# Fitting a nanobody to a bacterial transcriptional regulator

How does a binder grip a surface where charged side chains lie among small nonpolar patches? This site on a bacterial transcriptional regulator mixes arginines and aspartates with alanine, proline and leucine across helices and loops. Covering the nonpolar groups also strips water from their polar neighbors, which then need new partners.

Target sequence: MALFGASTEYILHSLLWLVENPEPVSSLDLAELQNIPAAFVAKQLPKLEKAGILKACEGLRGGYRLARPPEAINVLDVVDAVEGRKTLFNCQEIRGRCALFQDNPPEWASRGVCSIHGVMLRAEQAMRHELSQTSLADLVQSVRDKSPPPFLGEARSWFEERAQTRRTAQVRKRRQRDNQSIHPPQGKTNNA

Starting nanobody: DVQLVESGGGSVQAGGSLRLSCAASGRTSDILMIAWFRQAPGKEREFVVAINWKKGRPSYADSVKGRFTISVDNAKDTVYLQMNSLKPEDTAVYYCAAVLLGTSFATSEAYWGLGTQVTVSS

In silico complex, binder last:
């Protein structure tokens, strides 16, 4: 079992697409682009908004956009928002329970952080240090270095096409409220 | 282990200017990024600007681009925020925040100043 769940992976990828798209993107579009469950994406994005990583935008052009520039969002921001602040080790202070102390542990036996706990704390710090040094901007640049230039533009076009389809549908709905439909079998949408 | 002290807040009329300072002390060599956030009454704290501590490369929120300028004086471990063309909607408590190695703005482990009030009258 991986230390970080699929939530972290799916959300980091979702955020990379938001870096490349200046307009707000719906949780449904993010899920469909990546072929991941829509309910999952919809559940996670509010956590990122609460953490100040995303901003929800309402209305016809609704969705989410980054609340900070990608240079100001590091991978640790995202991990902490999705997973919560995790400690890798919860010391039980076993060294003070030694039978040789006969229920009277000396002061030196509990002084400071034990060697095992110290190693685990340094490992946790090393992991957090690494995650804090990489920004979303760095990750996007890595994708750009590895992918053909049109690839990221194709995603932007995909989002724009879906947003346009939603806008077109809303215009038809408004026109239908304003107009009477006389001939349902004709199939026309915007001449009413 | 970093302490941040903001100063330079005050009241100005719309169109005016203020210069905020954020003096850092303690483990300043471990700072990766310094940012300004602001919070108006009854609203969520929002990002204003960040600057990479070592590289000096700033990133601004759209709402302040062209009006605000951030800079770092590494000799004094101080960040300045020059705020020009101030608007009533800029009224807020401005907080300086630091991300150190192994911390993030999304956790209680980020270091925050106590804030300085900026009030812009119409």
């Amino acid at each position: 079992m991986a230390l970080f769940g699929a939530s972290t992976e799916y959300i980091l990828h979702s955020l990379l697409w938001l870096v490349e798209n200046p307009e707000p993107v719906s949780s449904l579009d993010l899920a469909e682009l990546q072929n991941i469950p829509a309910a999952f994406v919809a559940k996670q994005l509010p956590k990122l908004e609460k953490a100040g990583i995303l901003k929800a935008c309402e209305g016809l052009r609704g969705g989410y956009r980054l609340a900070r520039p990608p240079e100001a969002i590091n991978v640790l921001d995202v991990v902490d928002a999705v997973e919560g602040r995790k400690t890798l080790f919860n010391c039980q202070e076993i060294r003070g329970r030694c039978a040789l102390f006969q229920d009277n542990p000396p002061e030196w036996a509990s002084r400071g952080v034990c060697s095992i706990h110290g190693v685990m704390l340094r490992a946790e710090q090393a992991m957090r240090h690494e995650l804090s040094q990489t920004s979303l901007a760095d990750l996007v640049q890595s994708v750009r270095d590895k992918s053909p230039p049109p690839f990221l533009g194709e995603a932007r076009s995909w989002f724009e096409e879906r947003a346009q389809t939603r806008r077109t549908a809303q215009v038809r709905k408004r026109r239908q409220r304003d107009n009477q439909s006389i001939h349902p079998p004709q199939g026309k949408t915007n001449n009413a | 282990d970093v302490q941040l002290v903001e100063s330079g807040g005050g009241s100005v009329q719309a169109g005016g200017s203020l210069r905020l300072s954020c003096a850092a002390s303690g483990r300043t060599s471990d700072i990766l990024m310094i940012a300004w956030f602001r919070q108006a009454p009854g609203k969520e704290r929002e990002f204003v600007v960040a600057i990479n501590w070592k590289k000096g490369r700033p990133s601004y929120a759209d709402s302040v681009k062209g009006r605000f300028t951030i800079s770092v004086d590494n000799a004094k471990d101080t960040v300045y925020l020059q705020m020009n063309s101030l608007k009533p909607e800029d009224t807020a408590v401005y907080y300086c925040a630091a991300v150190l190695l192994g911390t993030s703005f999304a956790t209680s482990e980020a270091y925050w100043g106590l804030g300085t009030q900026v009030t812009v009258s119409s």

Every structure and outcome here comes from computer modelling, with no experimental confirmation. Residues are numbered sequentially along each chain, not by an antibody scheme. Each candidate carries nanobody mutations made on the template, meaning the best design so far.

## M33K

What happens when M33 in CDR1, which rests against the target's A72, becomes lysine?

The mutation is computed to be unfavorable, and the nanobody cannot be placed reliably. A charged amine may be a poor substitute for methionine beside alanine's methyl group.

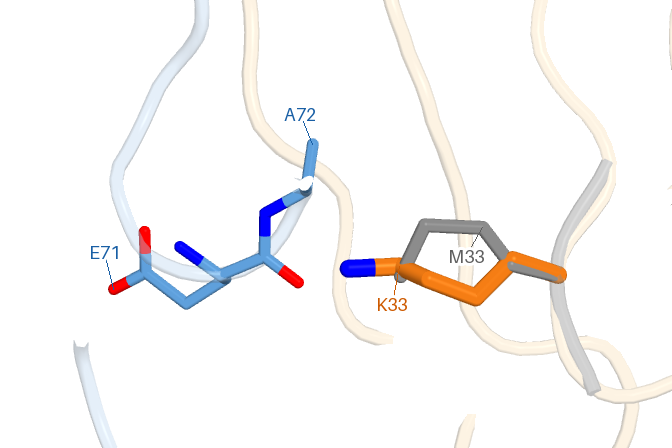
M33K is overlaid on the template's pose near target E71 and A72, with the old side chain gray, the new one orange and target residues blue. The close-ups each come from a single predicted structure, whose polar contacts are dashed; the description keeps to bonds found in a majority of the models.

## V99A+G102S

In CDR3, V99 grazes target N74, while the backbone of G102 hydrogen-bonds to target R128 and S132. How do alanine and serine fare in their places?

The candidate underperforms in silico and has no dependable pose. Serine may crowd a backbone that lies close to the target, though the effect of V99A cannot be separated out.

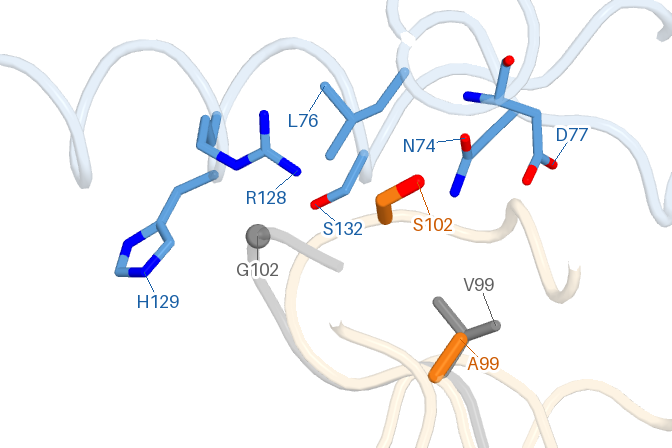
V99A+G102S is overlaid on the template's pose near target N74, R128 and S132.

## L32I+L101H

L32 in CDR1 touches target S132, and L101 in CDR3 lies against target H129 and Q133. What comes of isoleucine at 32 and histidine at 101?

The pair is predicted to be deleterious, and its binding geometry is uncertain. Either isoleucine's earlier branch point or histidine's polar ring could disturb the fit against this helix.

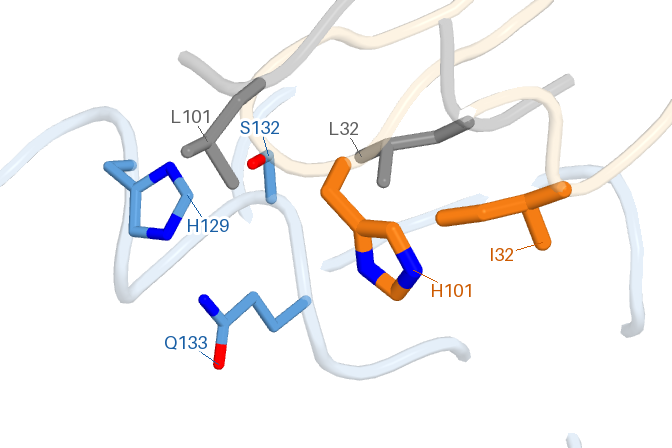
L32I+L101H is shown with target H129, S132 and Q133.

## R57T+L101V

R57 in CDR2 has no consistent contact, whereas L101 meets target H129 and Q133. What if they become threonine and valine?

This candidate far outperforms the start in silico and becomes the template. V101 keeps the contact with H129 but leaves Q133. Along CDR3, A106 shifts its packing from target D77 to D80 and A81, T107 reaches target R85, and F105 leaves target R68.

The shorter valine may let the loop settle more comfortably. Removing a positive charge at 57 could also help near an arginine-rich site, so neither mutation earns sole credit.

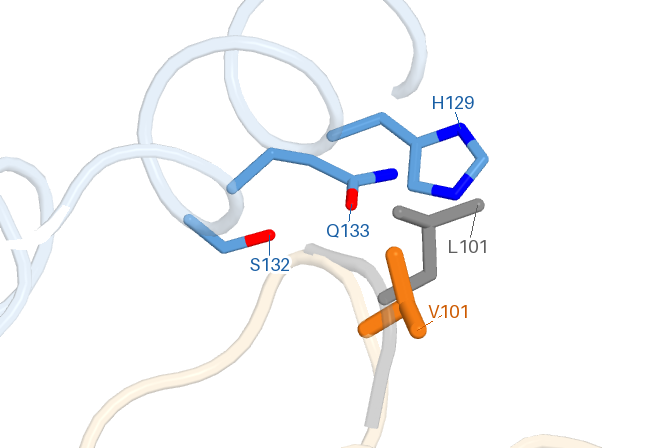
L101V is shown with target H129, S132 and Q133.

## L32I

What does isoleucine alone do in place of L32, which packs against target S132?

It is predicted to be strongly deleterious, leaving no reliable placement. Since the two side chains match in size and are both nonpolar, shape probably matters here: isoleucine branches right beside the backbone.

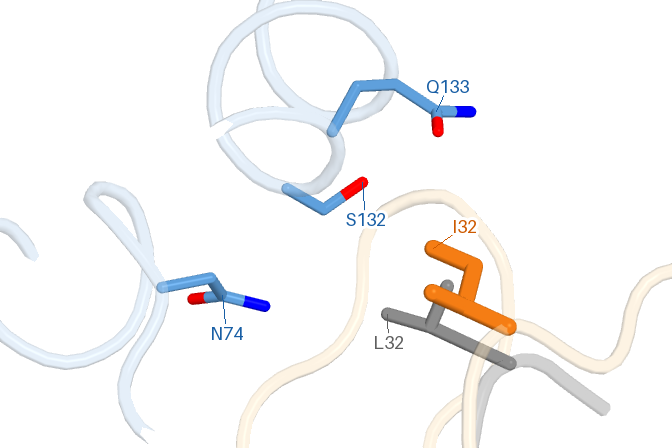
L32I is shown with target N74, S132 and Q133.

## L32Q+G102A

L32 touches target S132, and the G102 backbone bonds to both S132 and R128. How do glutamine at 32 and alanine at 102 compare?

They are computed to be highly unfavorable, with no convincing docked arrangement. Even a methyl group may be too much at 102, although the polar amide at 32 could be equally responsible.

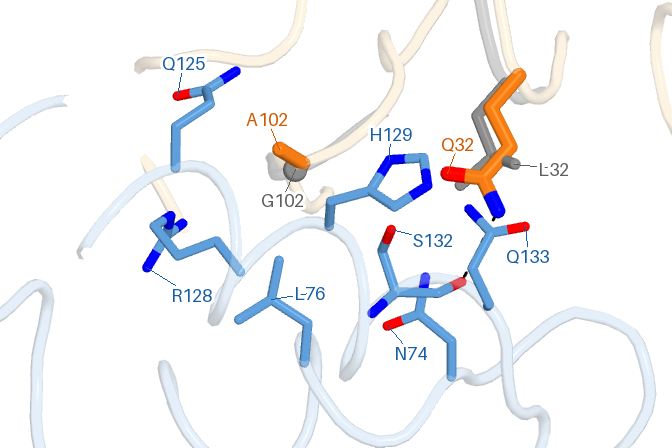
L32Q+G102A is shown with target residues including R128, S132 and Q133.

## S59D+T103V

S59 in CDR2 sits against target P69, while T103 in CDR3 brushes target L76, R128 and S132. What follows from aspartate at 59 and valine at 103?

The candidate underperforms by a wide margin in silico, and its pose is unresolved. Aspartate might be repelled by the target's nearby E71, or the loop might miss threonine's hydroxyl.

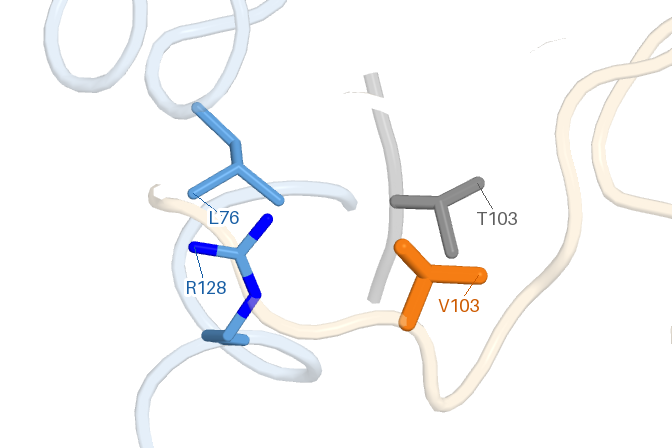
T103V is overlaid on the template's pose near target L76 and R128.

## S59K

How does lysine do in place of S59, next to target P69?

It is predicted to be strongly deleterious, and no trustworthy complex emerges. Candidates with either charge at 59 fall behind, suggesting that limited room or the cost of burying a charge matters more than its sign.

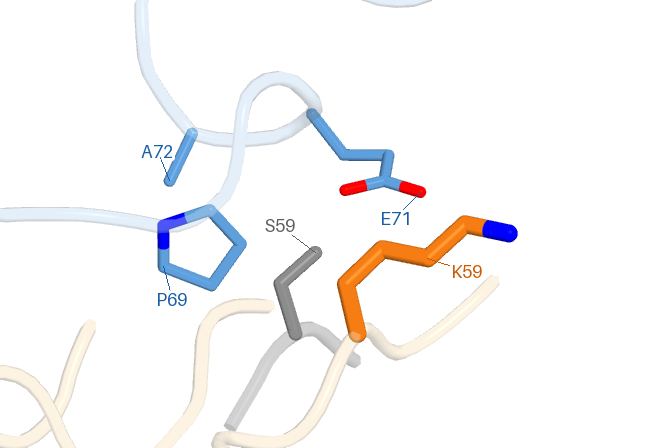
S59K is shown with target P69, E71 and A72.

## G102Q

G102 offers its backbone to target R128 and S132. What happens when it gains a glutamine side chain?

The mutation is computed to be highly unfavorable, and the nanobody has no well-defined position. Glycine probably permits a close approach or a backbone bend that side chains hinder, consistent with the serine and alanine candidates.

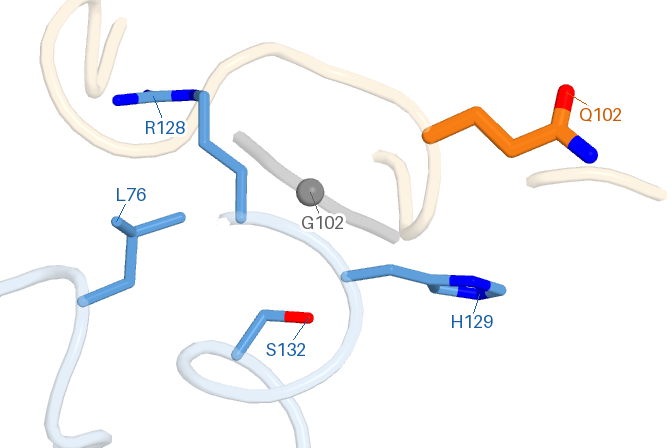
G102Q is overlaid on the template's pose near target L76, R128, H129 and S132.

## L32E+T107P

L32 contacts target S132, and T107 in CDR3 lies against target D80 and R85. What do glutamate and proline bring?

The pair underperforms in silico. E32 only skims target Q133, and P107 makes no lasting contact. G102 loses its bond to target R128, while S104 leaves target L76 and trades a hydrogen bond with D80 for one with D77. The T103 backbone gains a bond to target N74. Proline's rigid ring may distort CDR3, though losing leucine's packing could also contribute.

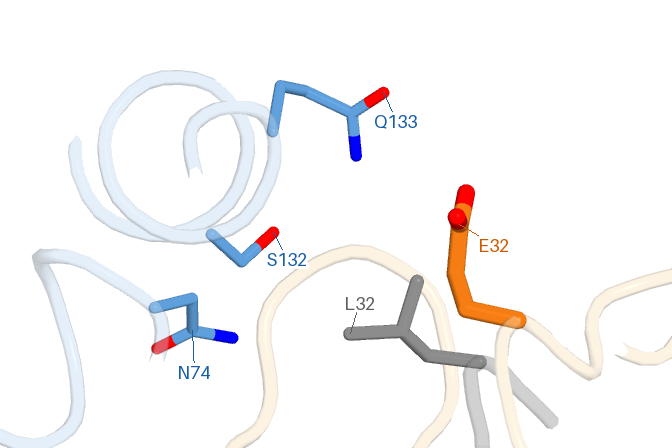
L32E is shown with target N74, S132 and Q133.

## T107A

What if T107, beside target D80 and R85, is trimmed to alanine?

The mutation is predicted to be beneficial and joins the template. A107 keeps both contacts, A106 regains packing against target D77, and E109 stops packing against R85. A methyl group seems sufficient here, perhaps fitting between the charged neighbors without threonine's bulk or proline's backbone constraint.

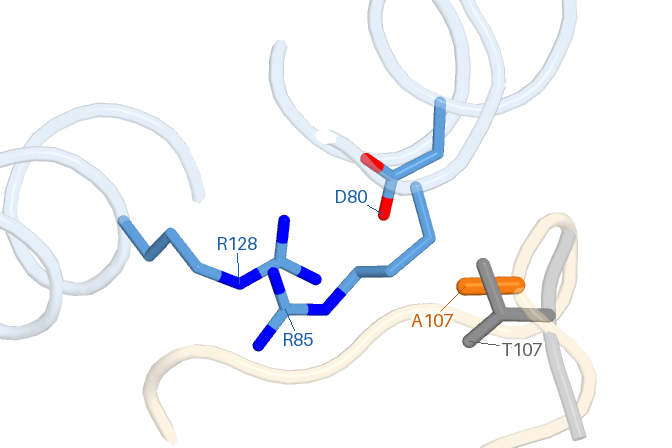
T107A is shown with target D80, R85 and R128.

## T103S+S108G

T103 lightly touches target N74, L76, R128 and S132, while S108 has no regular partner on the target. What does shrinking both do?

The candidate is computed to be favorable and becomes the template. S103 makes the same light contacts and G108 gains none, so contacts do not explain the result. Reduced strain within CDR3 is one possibility.

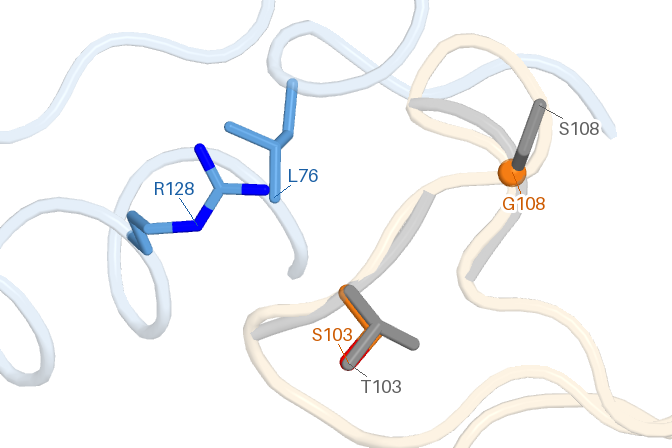
T103S+S108G is shown with target L76 and R128.

## M33Y+I34V

M33 rests on target A72, and its neighbor I34 makes no persistent contact. How do tyrosine and valine perform there?

They are predicted to be deleterious. Y33 merely grazes target R68 and A72. A106 gains a backbone hydrogen bond to target D77 but loses its packing against D80 and A81. The rigid ring may fit poorly and nudge the nanobody out of position.

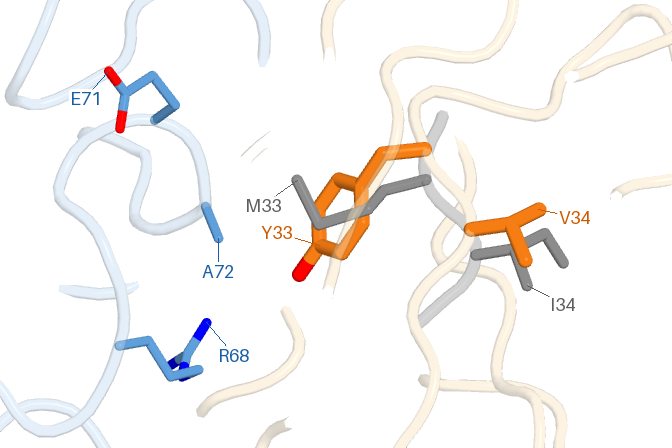
M33Y+I34V is shown with target R68, E71 and A72.

## M33W+V101T

M33 meets target A72, and V101 meets target H129. What is the effect of tryptophan at 33 and threonine at 101?

The candidate greatly underperforms in silico. T101 retains H129, but W33 only brushes target R68 and A72. Framework residue F47 loses A72, and A106 loses target D80 and A81. New hydrogen bonds, from S59 to target E71 and from the A106 backbone to target D77, do not compensate, nor does F105 touching R68.

The resemblance to the tyrosine candidate points to aromatic bulk at 33, although a hydroxyl at 101 may add to the cost.

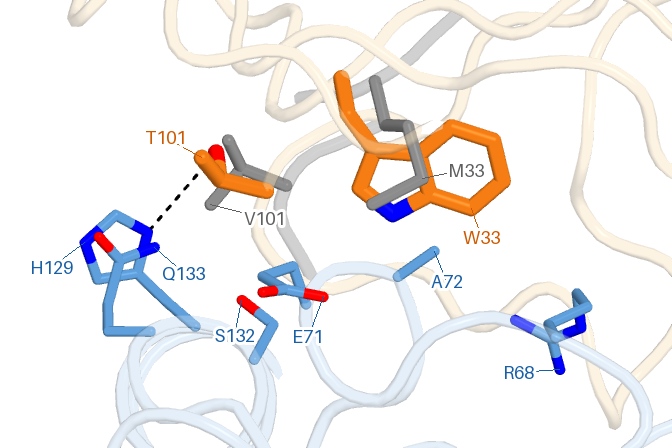
M33W+V101T is shown with target residues including R68, A72 and H129.

## M33L+I34V

What if M33, against target A72, becomes leucine while I34, with no stable target contact, becomes valine?

The pair is predicted to be neutral, so the template stays. L33 preserves the A72 contact, and S59 adds packing against target E71. Because the tyrosine candidate also carries I34V, the comparison implicates tyrosine in that loss and suggests that position 33 suits a medium-sized nonpolar side chain.

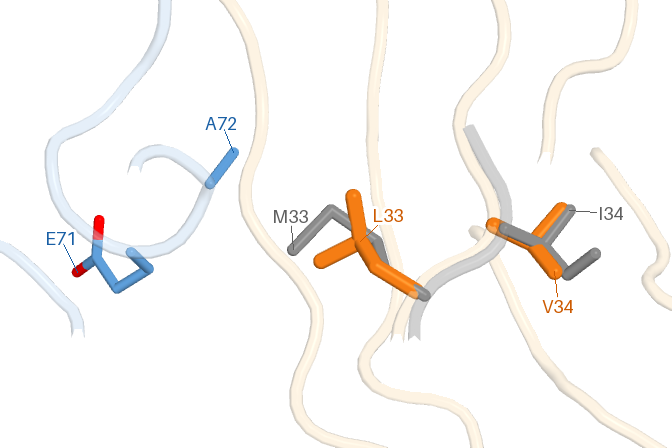
M33L+I34V is shown with target E71 and A72.

## What does this target want from a binder?

The best design carries R57T+L101V+T103S+T107A+S108G. It far outperforms the start in silico, and its interface is predicted with confidence.

Final nanobody: DVQLVESGGGSVQAGGSLRLSCAASGRTSDILMIAWFRQAPGKEREFVVAINWKKGTPSYADSVKGRFTISVDNAKDTVYLQMNSLKPEDTAVYYCAAVLVGSSFAAGEAYWGLGTQVTVSS

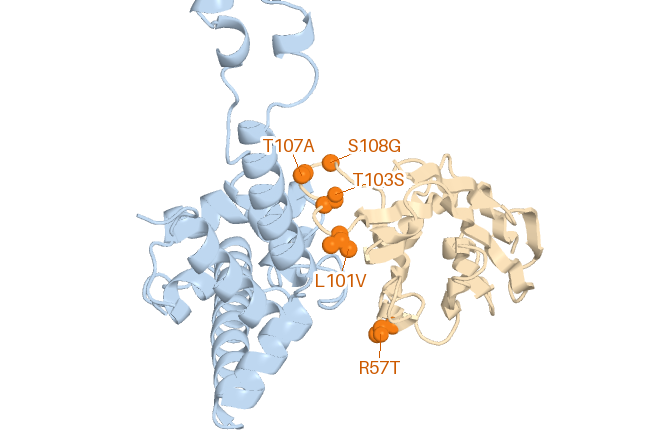
The final complex shows the target in pale blue and the nanobody in pale orange, with side chains that differ from the start as orange spheres.

The predictions favor a compact CDR3 that brings its backbone up to the target's polar groups. G102 bonds to target R128 and S132, and the F105 backbone bonds to target D77. S104 packs against target L76 and D77 and hydrogen-bonds to D80. E109 forms salt bridges with target R85 and R128, despite lying near the like-charged D80.

For packing, they favor modest side chains: valine at 101 against target H129, and alanines at 106 and 107 around target D80. Serine at 103 and glycine at 108 are supported only as a pair, as are threonine at 57 and valine at 101. Outside CDR3, they favor keeping leucine at 32 against target S132, methionine or leucine at 33 against target A72, serine at 59 against target P69, and the unvaried F47 across target R68, P69 and A72.

They disfavor side chains at 102, aromatic rings or lysine at 33, charges at 59, the tested replacements for L32, and possibly proline at 107.